This site asks a binder to solve two problems at once. Part of it is greasy, built from Phe67, Phe90, Leu91 and Pro89 of the target. Around that patch lie charges of both signs: acidic Glu65, Glu79, Asp83 and Glu150, and basic Arg4, Arg75, Arg93 and Arg153. A good binder must cover the nonpolar surface while giving each nearby charge a suitable partner.

The target is a histidine phosphatase family protein from Actinomycetes, and the sequence shown may be one domain of it. The binder is a nanobody, a single antibody domain that makes contact mainly through three loops, CDR1, CDR2 and CDR3. The structures came from models and the effects on binding from scoring them; nothing here was measured. Residues are numbered sequentially along each chain, not by an antibody scheme.

Target sequence: MILRTGCGPRGRSTAPAVTHPEATHHVERVVGGWHDAQLTPAGLSAAALIARALRAQIPERAEVELFSSDLRRTRQTAEKIADLFGVNPFLDRRLREKSYGQAGGRPQQWLDQRFVPPPAVGERLDHDEGVQGAETKAVWAQRVYAAMDEIVRSPLRTS

Starting nanobody sequence: QVKLEESGGGLVQAGGSLRLSCAASERTFNLYATAWFRQAPGAEREFVAVILWRDGRTYYADSVKGRFTISRDNAKVTVYLQMNNLKREDTAVYFCAVTNIFGDVGKASDFDYWGQGTQVTVSS

Computed backbone of the complex, before any changes:
């Protein structure tokens, strides 16, 4: 999730990345990735605290755009932030966490038994982690950077 | 939730014009795209046109290029389809559809919210 603040037309964007807090897949001990888990009650409370911290650090006069993945847990986090900033979020699938393919929603132990860790030296970005349909780090990074490039390329509206 | 209200359908003679409207309301996320699809009796729903909300880019099906124009009114959160030089082949139920998720658009499966449809009938 990305909170973009503007200081002028096509000026340097400050784009802090915010991770979602506790979600149901953490408590249930299942693989997240693209599994569409929601925030727990504790996660919702933590999202509200995150939103207050961001509101306190960003001047009220700053123009703000909020970008989130379409996953439920990040949308729920984005909504807490959006409410305090008085904005509507933009959703972008390219901002999702890395896909774990067929492992998504399965017990964490299932993934741990099959996961092939990347080598300490060598081809780490294109490494096949042994899970059908999972993204490599290179594929994940490419789509996230493509989304960020499009986000910063568009002018921020000033009020 | 997004609610869609379509209007502007009706009966028109070949060579005539109609303007369809699609108004969106009651949303918590910005819209990404609004599209028009159409479905003739016994046919599959087909893409007509799409507009992207953030930058105003538009795309058209080949069958309507040069005759149809999709446009928006940001203040009203409304999308229009201006249909000129209508042909009998344009007779269909026209649906507006929206998604609030950035991505590829052009297939019905790319859109999450749909209007009820408005009938357009082109007579000879």
């Amino acid at each position: 999730m990305i909170l973009r603040t503007g200081c002028g037309p096509r000026g340097r964007s400050t784009a802090p990345a915010v991770t979602h807090p506790e979600a149901t897949h953490h408590v249930e001990r299942v693989v997240g990735g693209w599994h569409d888990a929601q925030l727990t009650p504790a996660g919702l409370s933590a999202a509200a605290l995150i939103a207050r911290a961001l509101r306190a650090q960003i001047p009220e006069r700053a123009e703000v755009e909020l970008f989130s993945s379409d996953l439920r847990r990040t949308r729920q986090t984005a909504e807490k932030i959006a409410d305090l900033f008085g904005v509507n979020p933009f959703l972008d699938r390219r901002l999702r966490e890395k896909s774990y393919g067929q492992a998504g929603g399965r017990p964490q132990q299932w993934l741990d038994q099959r996961f092939v860790p990347p080598p300490a030296v060598g081809e780490r970005l294109d490494h096949d982690e042994g899970v059908q349909g999972a993204e490599t780090k290179a594929v994940w990074a490419q789509r996230v950077y493509a989304a960020m490039d499009e986000i910063v390329r568009s002018p921020l509206r000033t009020s | 939730q997004v609610k869609l209200e379509e209007s502007g359908g009706g009966l028109v003679q070949a060579g005539g014009s109609l303007r369809l409207s699609c108004a969106a309301s009651e949303r918590t996320f910005n819209l990404y795209a609004t599209a028009w699809f159409r479905q003739a009796p016994g046919a599959e729903r087909e893409f007509v046109a799409v507009i992207l909300w953030r930058d105003g880019r538009t795309y058209y099906a080949d069958s309507v290029k040069g005759r149809f124009t999709i446009s928006r009114d940001n203040a009203k959160v409304t999308v229009y389809l201006q249909m000129n030089n209508l042909k009998r082949e344009d007779t269909a139920v026209y649906f507006c559809a929206v998604t609030n998720i950035f991505g590829d658009v052009g297939k019905a499966s790319d859109f999450d919210y749909w209007g009820q449809g408005t009938q357009v009938t082109v007579s000879s």

In the starting model, CDR1 placed Phe29 against Arg75, Glu79, Pro89 and Leu91 of the target, while Asn30 bonded to the loop and strand beside them. CDR2 supplied two positive charges, Arg54 facing Glu65 and Arg57 facing Glu150. CDR3 laid Ile101 and Phe102 along the strand from Phe90 to Arg93. This design was the first incumbent, the version against which each new substitution was judged.

### Step 1: Thr28Leu

The substitution is predicted to be harmful, so the starting design remained the incumbent. Thr28, in CDR1, had only grazed the target's Glu79, Asn88 and Pro89. With Leu28 the model settled on no reliable placement, so its new contacts cannot be read. A plausible reason is that leucine offers nothing polar to an area containing an acid and an asparagine.

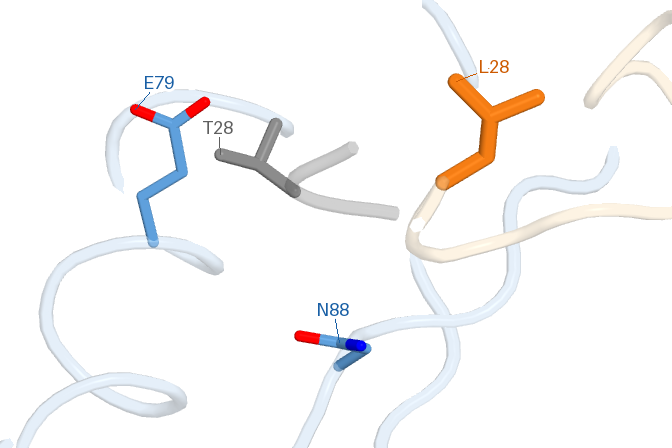
Thr28Leu beside target residues Glu79 and Asn88, with the old side chain in gray, the new one in orange and the target in blue, laid onto the earlier design's pose. Throughout, dashed lines are the polar contacts of just the one model drawn; the text counts only contacts that most of the models share.

### Step 2: Asn30Gly

Harmful, by prediction, and not carried forward. Asn30 of CDR1 had used its side chain to hydrogen-bond to the backbone of target Asn88, and its own backbone to pair with Pro89, while lying against Asn88, Pro89 and Phe90. Glycine has no side chain to make the first bond or fill that space, which probably explains the loss, although the variant's own interface was not modelled with confidence.

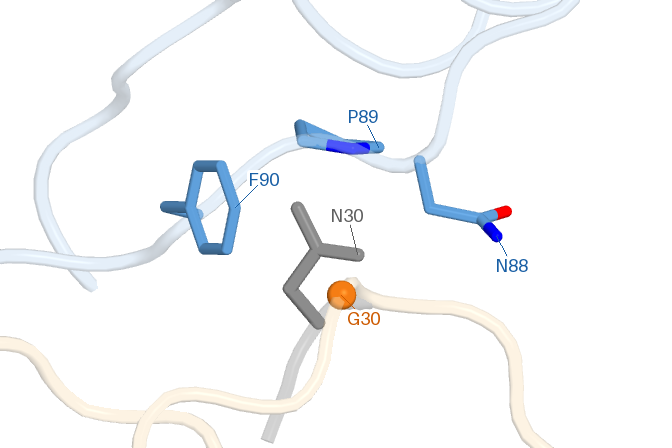
Asn30Gly beside target residues Asn88, Pro89 and Phe90.

### Step 3: Thr28Tyr + Phe29Gln

This pair is predicted to be harmful, and the incumbent stood. Thr28 had made only light contact, but Phe29 had covered Arg75, Glu79, Pro89 and Leu91 of the target. Gln29 is polar and lacks an aromatic ring, so it was probably a poorer cover for Pro89 and Leu91. The two changes were made together, however, and without a trustworthy pose their shares cannot be separated.

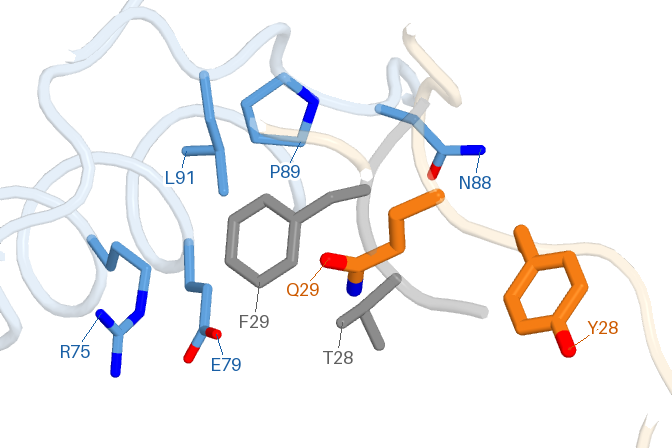
Thr28Tyr and Phe29Gln near target residues Arg75, Glu79, Asn88, Pro89 and Leu91, laid onto the earlier design's pose.

### Step 4: Arg54His

The predicted effect is harmful, leaving the incumbent unchanged. Arg54, in CDR2, had formed a salt bridge with target Glu65, rested on Phe67 and Phe90, and hydrogen-bonded to Ser154, despite the like charge of Arg4 nearby. Histidine is shorter and carries a full positive charge less readily, so it may have served Glu65 less well. No dependable contacts were modelled for His54.

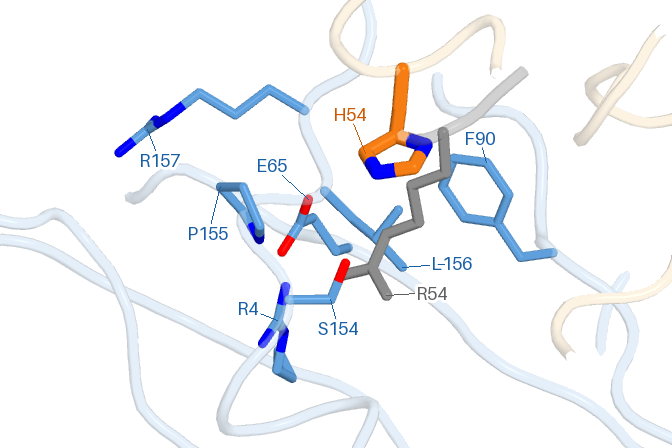
Arg54His near target residues Arg4, Glu65, Phe90 and Ser154.

### Step 5: Asn30Val + Asn100Tyr

Together these substitutions are predicted to be harmful, and neither was kept. Asn30 had held the backbone of target Asn88 through its side chain; Asn100, in CDR3, had only brushed Leu91. Valine cannot make a side-chain hydrogen bond, a likely part of the problem. Whether Tyr100 added to it is unknown, since the model gave no firm position for either new residue.

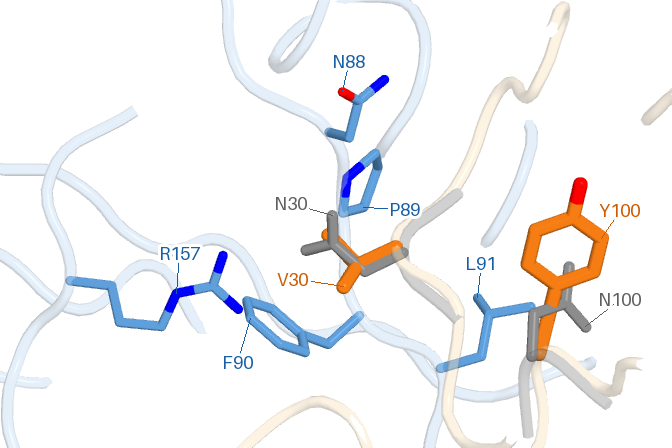
Asn30Val and Asn100Tyr near target residues Asn88, Pro89, Phe90 and Leu91.

### Step 6: Phe29His + Arg54Tyr

The combination is predicted to be harmful, so the starting design was still the one to beat. It altered two main contacts: Phe29 on the Pro89 and Leu91 surface, and Arg54 with its salt bridge to Glu65. Tyrosine is aromatic but has no positive charge for that glutamate, a probable cost. The interface could not be placed reliably, and the pair does not show which change mattered more.

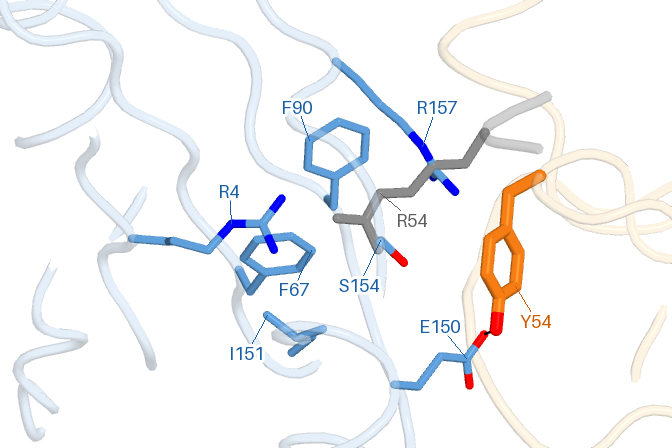
Arg54Tyr, one of this step's two substitutions, near target residues Phe67, Phe90, Glu150 and Ser154.

### Step 7: Thr28His

Here too the substitution is predicted to be harmful, and Thr28 stayed. The threonine had touched target Glu79, Asn88 and Pro89 only lightly, so there was little contact to lose. Histidine is polar but usually mostly uncharged near neutral pH, and so may have gained little from the nearby acids. That is a tentative reading, because no settled arrangement was modelled.

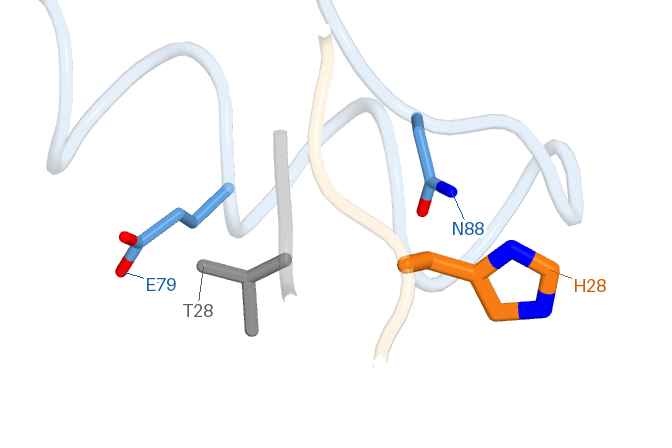
Thr28His beside target residues Glu79 and Asn88, laid onto the earlier design's pose.

### Step 8: Arg54Ser + Ile101Thr

Predicted to be harmful, this pair was set aside. Arg54 had bridged to Glu65 and covered Phe67 and Phe90, while Ile101 of CDR3 had lain against Leu91 and Arg93. Both replacements are smaller and uncharged, so lost charge pairing and lost nonpolar cover are each reasonable suspects. With no reliable pose, the blame cannot be divided.

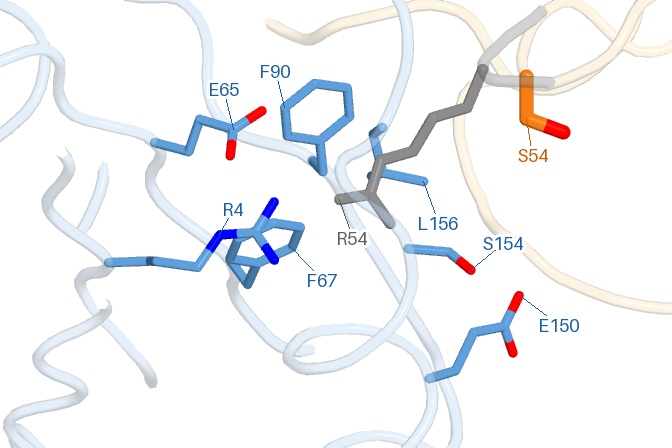
Arg54Ser, one of this step's two substitutions, near target residues Glu65, Phe67, Phe90 and Ser154.

### Step 9: Arg27Gly + Phe29Leu

These CDR1 substitutions are predicted to be harmful, and the incumbent did not change. Arg27 had made slight contact with target Asn88, whereas Phe29 had spread over Arg75, Glu79, Pro89 and Leu91. Leucine is still nonpolar, but it is smaller than phenylalanine and not aromatic, so it may have covered less of that surface. Neither the new contacts nor the separate effect of Gly27 could be determined.

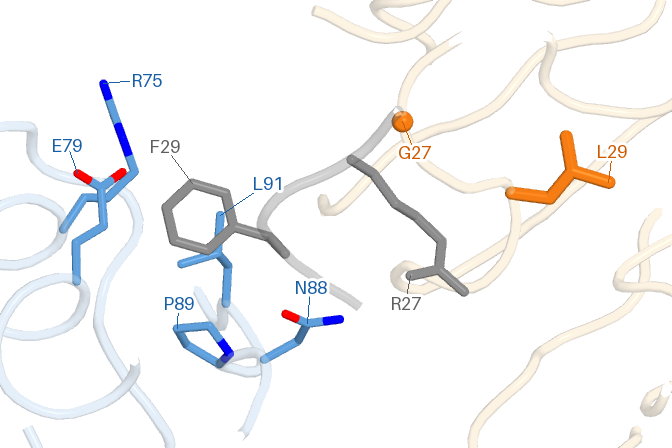
Arg27Gly and Phe29Leu near target residues Arg75, Glu79, Asn88, Pro89 and Leu91, laid onto the earlier design's pose.

### Step 10: Phe102Lys

On its own, this CDR3 substitution is predicted to be harmful, and it was dropped. Phe102 had covered Phe90, Leu91 and Asp92 of the target, with a backbone-to-backbone hydrogen bond to Leu91. Lysine could in principle meet Asp92, but it brings a charge to a largely greasy spot, which is the likelier trouble. Its actual position was not modelled confidently.

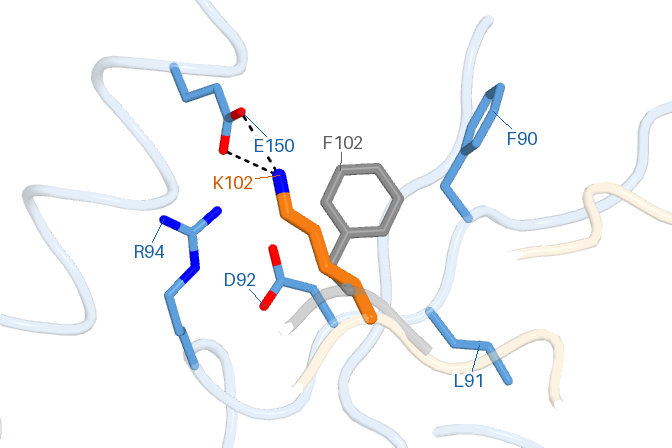
Phe102Lys near target residues Phe90, Leu91, Asp92 and Glu150.

### Step 11: Thr28Arg

This substitution is predicted to be helpful, and the design carrying Arg28 became the new incumbent. Where Thr28 had only skimmed Glu79, Asn88 and Pro89, Arg28 formed a salt bridge with target Asp83. A long, positively charged side chain suits this acidic edge, which is probably why it gained. Arg54 also picked up packing against Ser154 in the model.

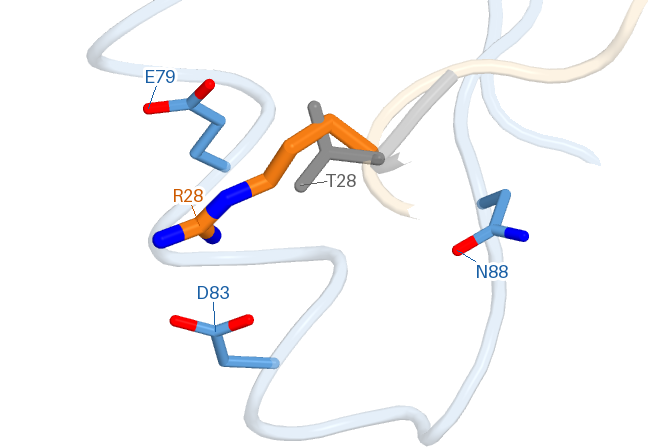
Thr28Arg near target residues Glu79, Asp83 and Asn88.

### Step 12: Asn30Glu + Tyr32Gln

Against the Arg28 incumbent, this pair is predicted to be strongly harmful, and it was not adopted. Asn30 had kept its bonds to Asn88 and Pro89, and Tyr32 had lightly touched Glu150. Glu30 puts a negative charge where a neutral asparagine had fitted beside proline and phenylalanine, a plausible cause. Gln32 may have contributed as well; the uncertain model cannot say.

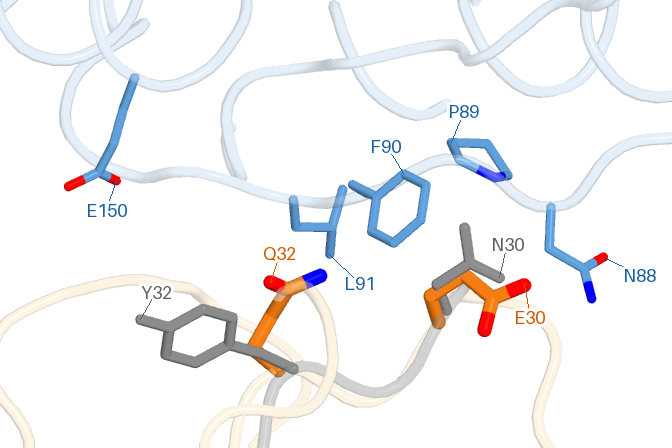
Asn30Glu and Tyr32Gln near target residues Asn88, Pro89, Phe90 and Glu150.

### Step 13: Ile101His

Alone, this CDR3 substitution is predicted to be strongly harmful, so Ile101 was retained. The isoleucine had rested on target Leu91 and the side chain of Arg93. Histidine is more polar, and may have been a poorer match for Leu91 in this setting. No trusted placement of His101 was obtained to test that idea.

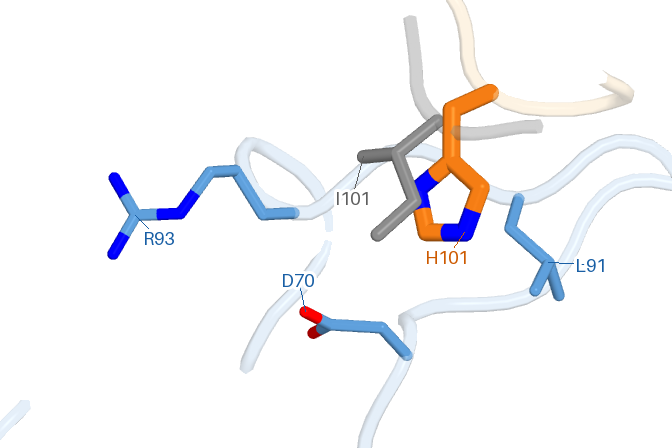
Ile101His near target residues Asp70, Leu91 and Arg93.

### Step 14: Phe29Trp + Trp53Leu

The pair is predicted to be helpful, and both substitutions were carried into a new incumbent alongside Arg28. Trp29 lay on the same target residues as Phe29 had: Arg75, Glu79, Pro89 and Leu91. Its larger aromatic surface may have covered them better. Trp53, in CDR2, had barely met Ser159, and Leu53 made no steady contact. Elsewhere, Tyr32 gained a hydrogen bond to Glu150 and Arg54 one to that residue's backbone, while Arg54 lost its packing on Ser154. The credit belongs to the pair, since neither change was tried alone.

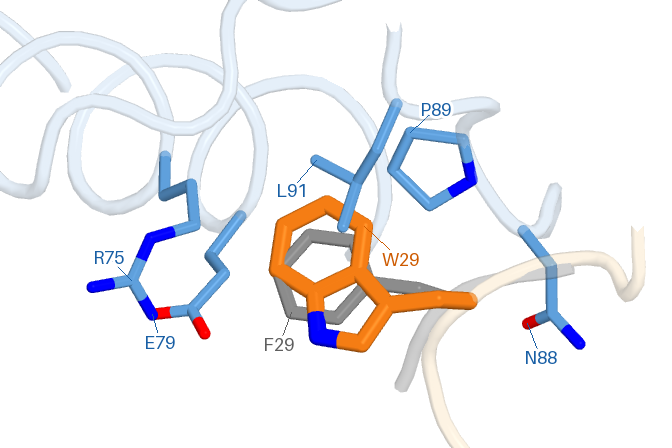
Phe29Trp, one of this step's two substitutions, near target residues Arg75, Glu79, Pro89 and Leu91.

### Step 15: Arg28Tyr

Replacing Arg28 is predicted to be strongly harmful, and the arginine stayed. In this incumbent it had packed against target Glu79 and formed a salt bridge with it. Tyr28 was modelled with only faint contact to Asn88 and Pro89. Tyrosine has no positive charge to offer the acid, which fits the size of the predicted loss.

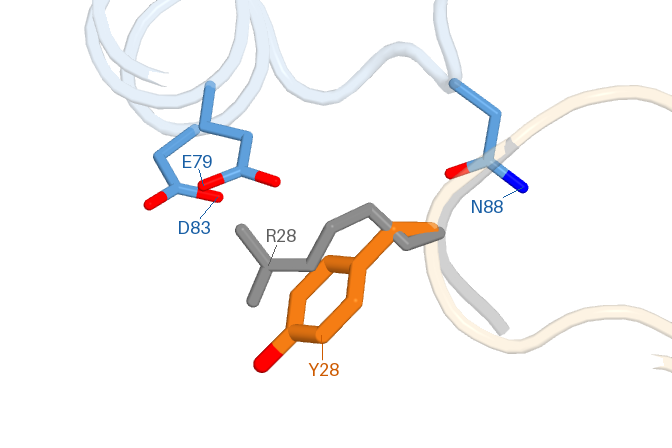
Arg28Tyr near target residues Glu79, Asp83 and Asn88.

### Step 16: Asp55Lys

This CDR2 substitution is predicted to be harmful, and Asp55 was kept. The aspartate had merely grazed target Ser154, and Lys55 found no steady contact. The larger changes lay around it: Arg54 lost its hydrogen bond to the backbone of Glu150, Arg57 its salt bridge with Glu150, and Phe102 its packing there. Adding a positive charge near two binder arginines may have disturbed them, though the contacts do not prove it.

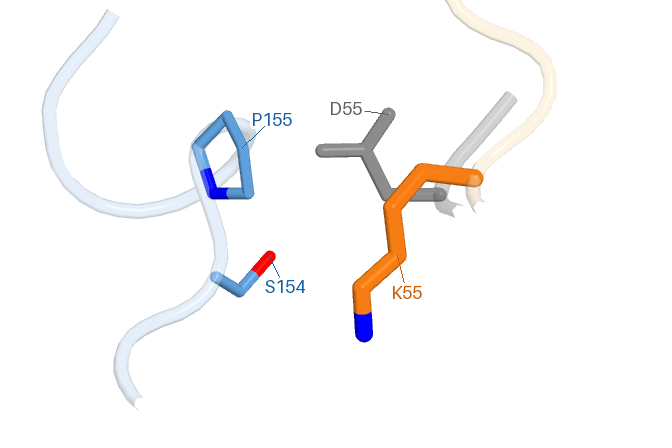
Asp55Lys beside target residues Ser154 and Pro155.

### Step 17: Asn100Lys

Predicted to be harmless, this substitution left binding about the same and was not carried forward. Asn100 had brushed target Leu91, and Lys100 did likewise. With so little contact before or after, the side chain at this edge of CDR3 probably has little influence here.

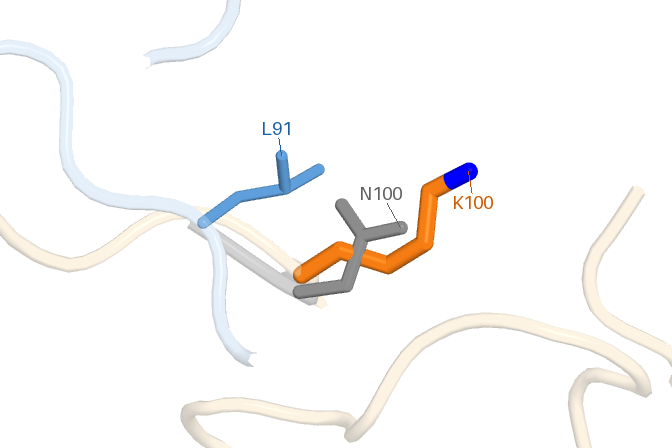
Asn100Lys beside target residue Leu91.

### Step 18: Ile101His + Phe102Leu

Made together, these substitutions are predicted to be helpful, and both entered the incumbent. His101 still covered Leu91 and Arg93, and added contact with target Asp70 and a hydrogen bond to Arg93. Leu102 gave up packing on Leu91 but kept its backbone hydrogen bond there and its contacts with Phe67, Phe90, Asp92 and Glu150. The polar partners gained by His101 may explain the improvement. Binder Asp112 also formed a salt bridge with Arg93, while Arg28 exchanged its bridge to Glu79 for packing on Pro89 and a hydrogen bond to the backbone of Val87. His101 alone had fared badly in an earlier incumbent, but that design also differed at positions 29 and 53, so Leu102 cannot be named as the sole cause of the reversal.

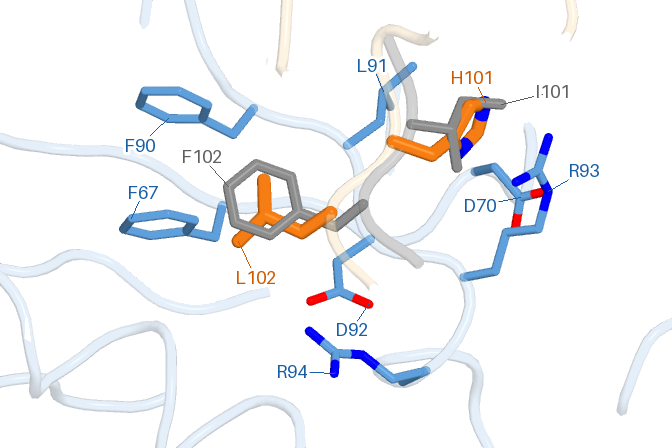
Ile101His and Phe102Leu near target residues Phe67, Asp70, Phe90, Leu91 and Arg93.

### The final design

The last incumbent was the best overall, and is predicted to bind far better than the starting design. It carries Thr28Arg, Phe29Trp, Trp53Leu, Ile101His and Phe102Leu.

Final nanobody sequence: QVKLEESGGGLVQAGGSLRLSCAASERRWNLYATAWFRQAPGAEREFVAVILLRDGRTYYADSVKGRFTISRDNAKVTVYLQMNNLKREDTAVYFCAVTNHLGDVGKASDFDYWGQGTQVTVSS

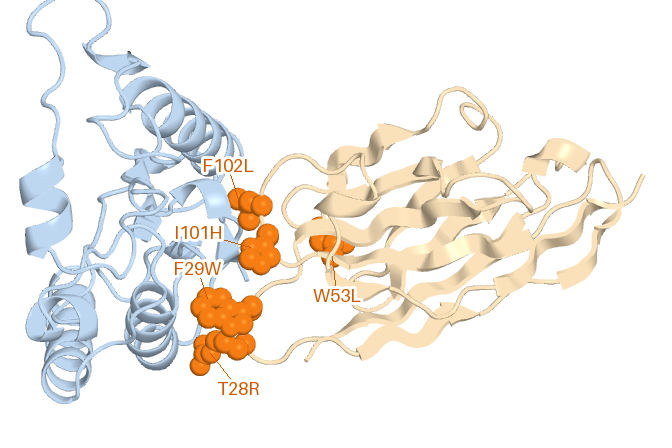
The whole final complex, with the target in pale blue, the nanobody in pale orange and the side chains that differ from the start shown as orange spheres.

### What this target wants from a binder

The predictions favor a binder that matches charge at the edges of the site and keeps broad, nonpolar cover at its center. Position 28 has the clearest lesson. Arginine there can reach the acidic Glu79 and Asp83, whereas leucine and histidine alone were predicted to hurt, as was tyrosine, both alone and in a pair.

Position 29 appears to want a large aromatic side chain over Pro89 and Leu91. Tryptophan did well, though only alongside Trp53Leu; glutamine, histidine and leucine all fell short in pairs. Asn30 is best kept: glycine failed alone, and valine and glutamate failed in combinations. Its neutral, polar side chain bonds to the backbone of Asn88 while its own backbone pairs with Pro89.

In CDR2, the predictions favor arginine at 54, facing Glu65 and lying over Phe67 and Phe90. Histidine was worse alone, and tyrosine and serine were worse in pairs. Arg57 pairs with Glu150 but was never varied, so its importance is inferred from contacts only. A lysine at 55 is best avoided.

In CDR3, position 102 suits a nonpolar side chain: phenylalanine served, leucine worked beside His101, and lysine did not. Position 101 depends on context. Histidine was predicted to be harmful alone but helpful with Leu102 in a later design, so the two are best considered together. Position 100 tolerated lysine and seems to offer little to gain.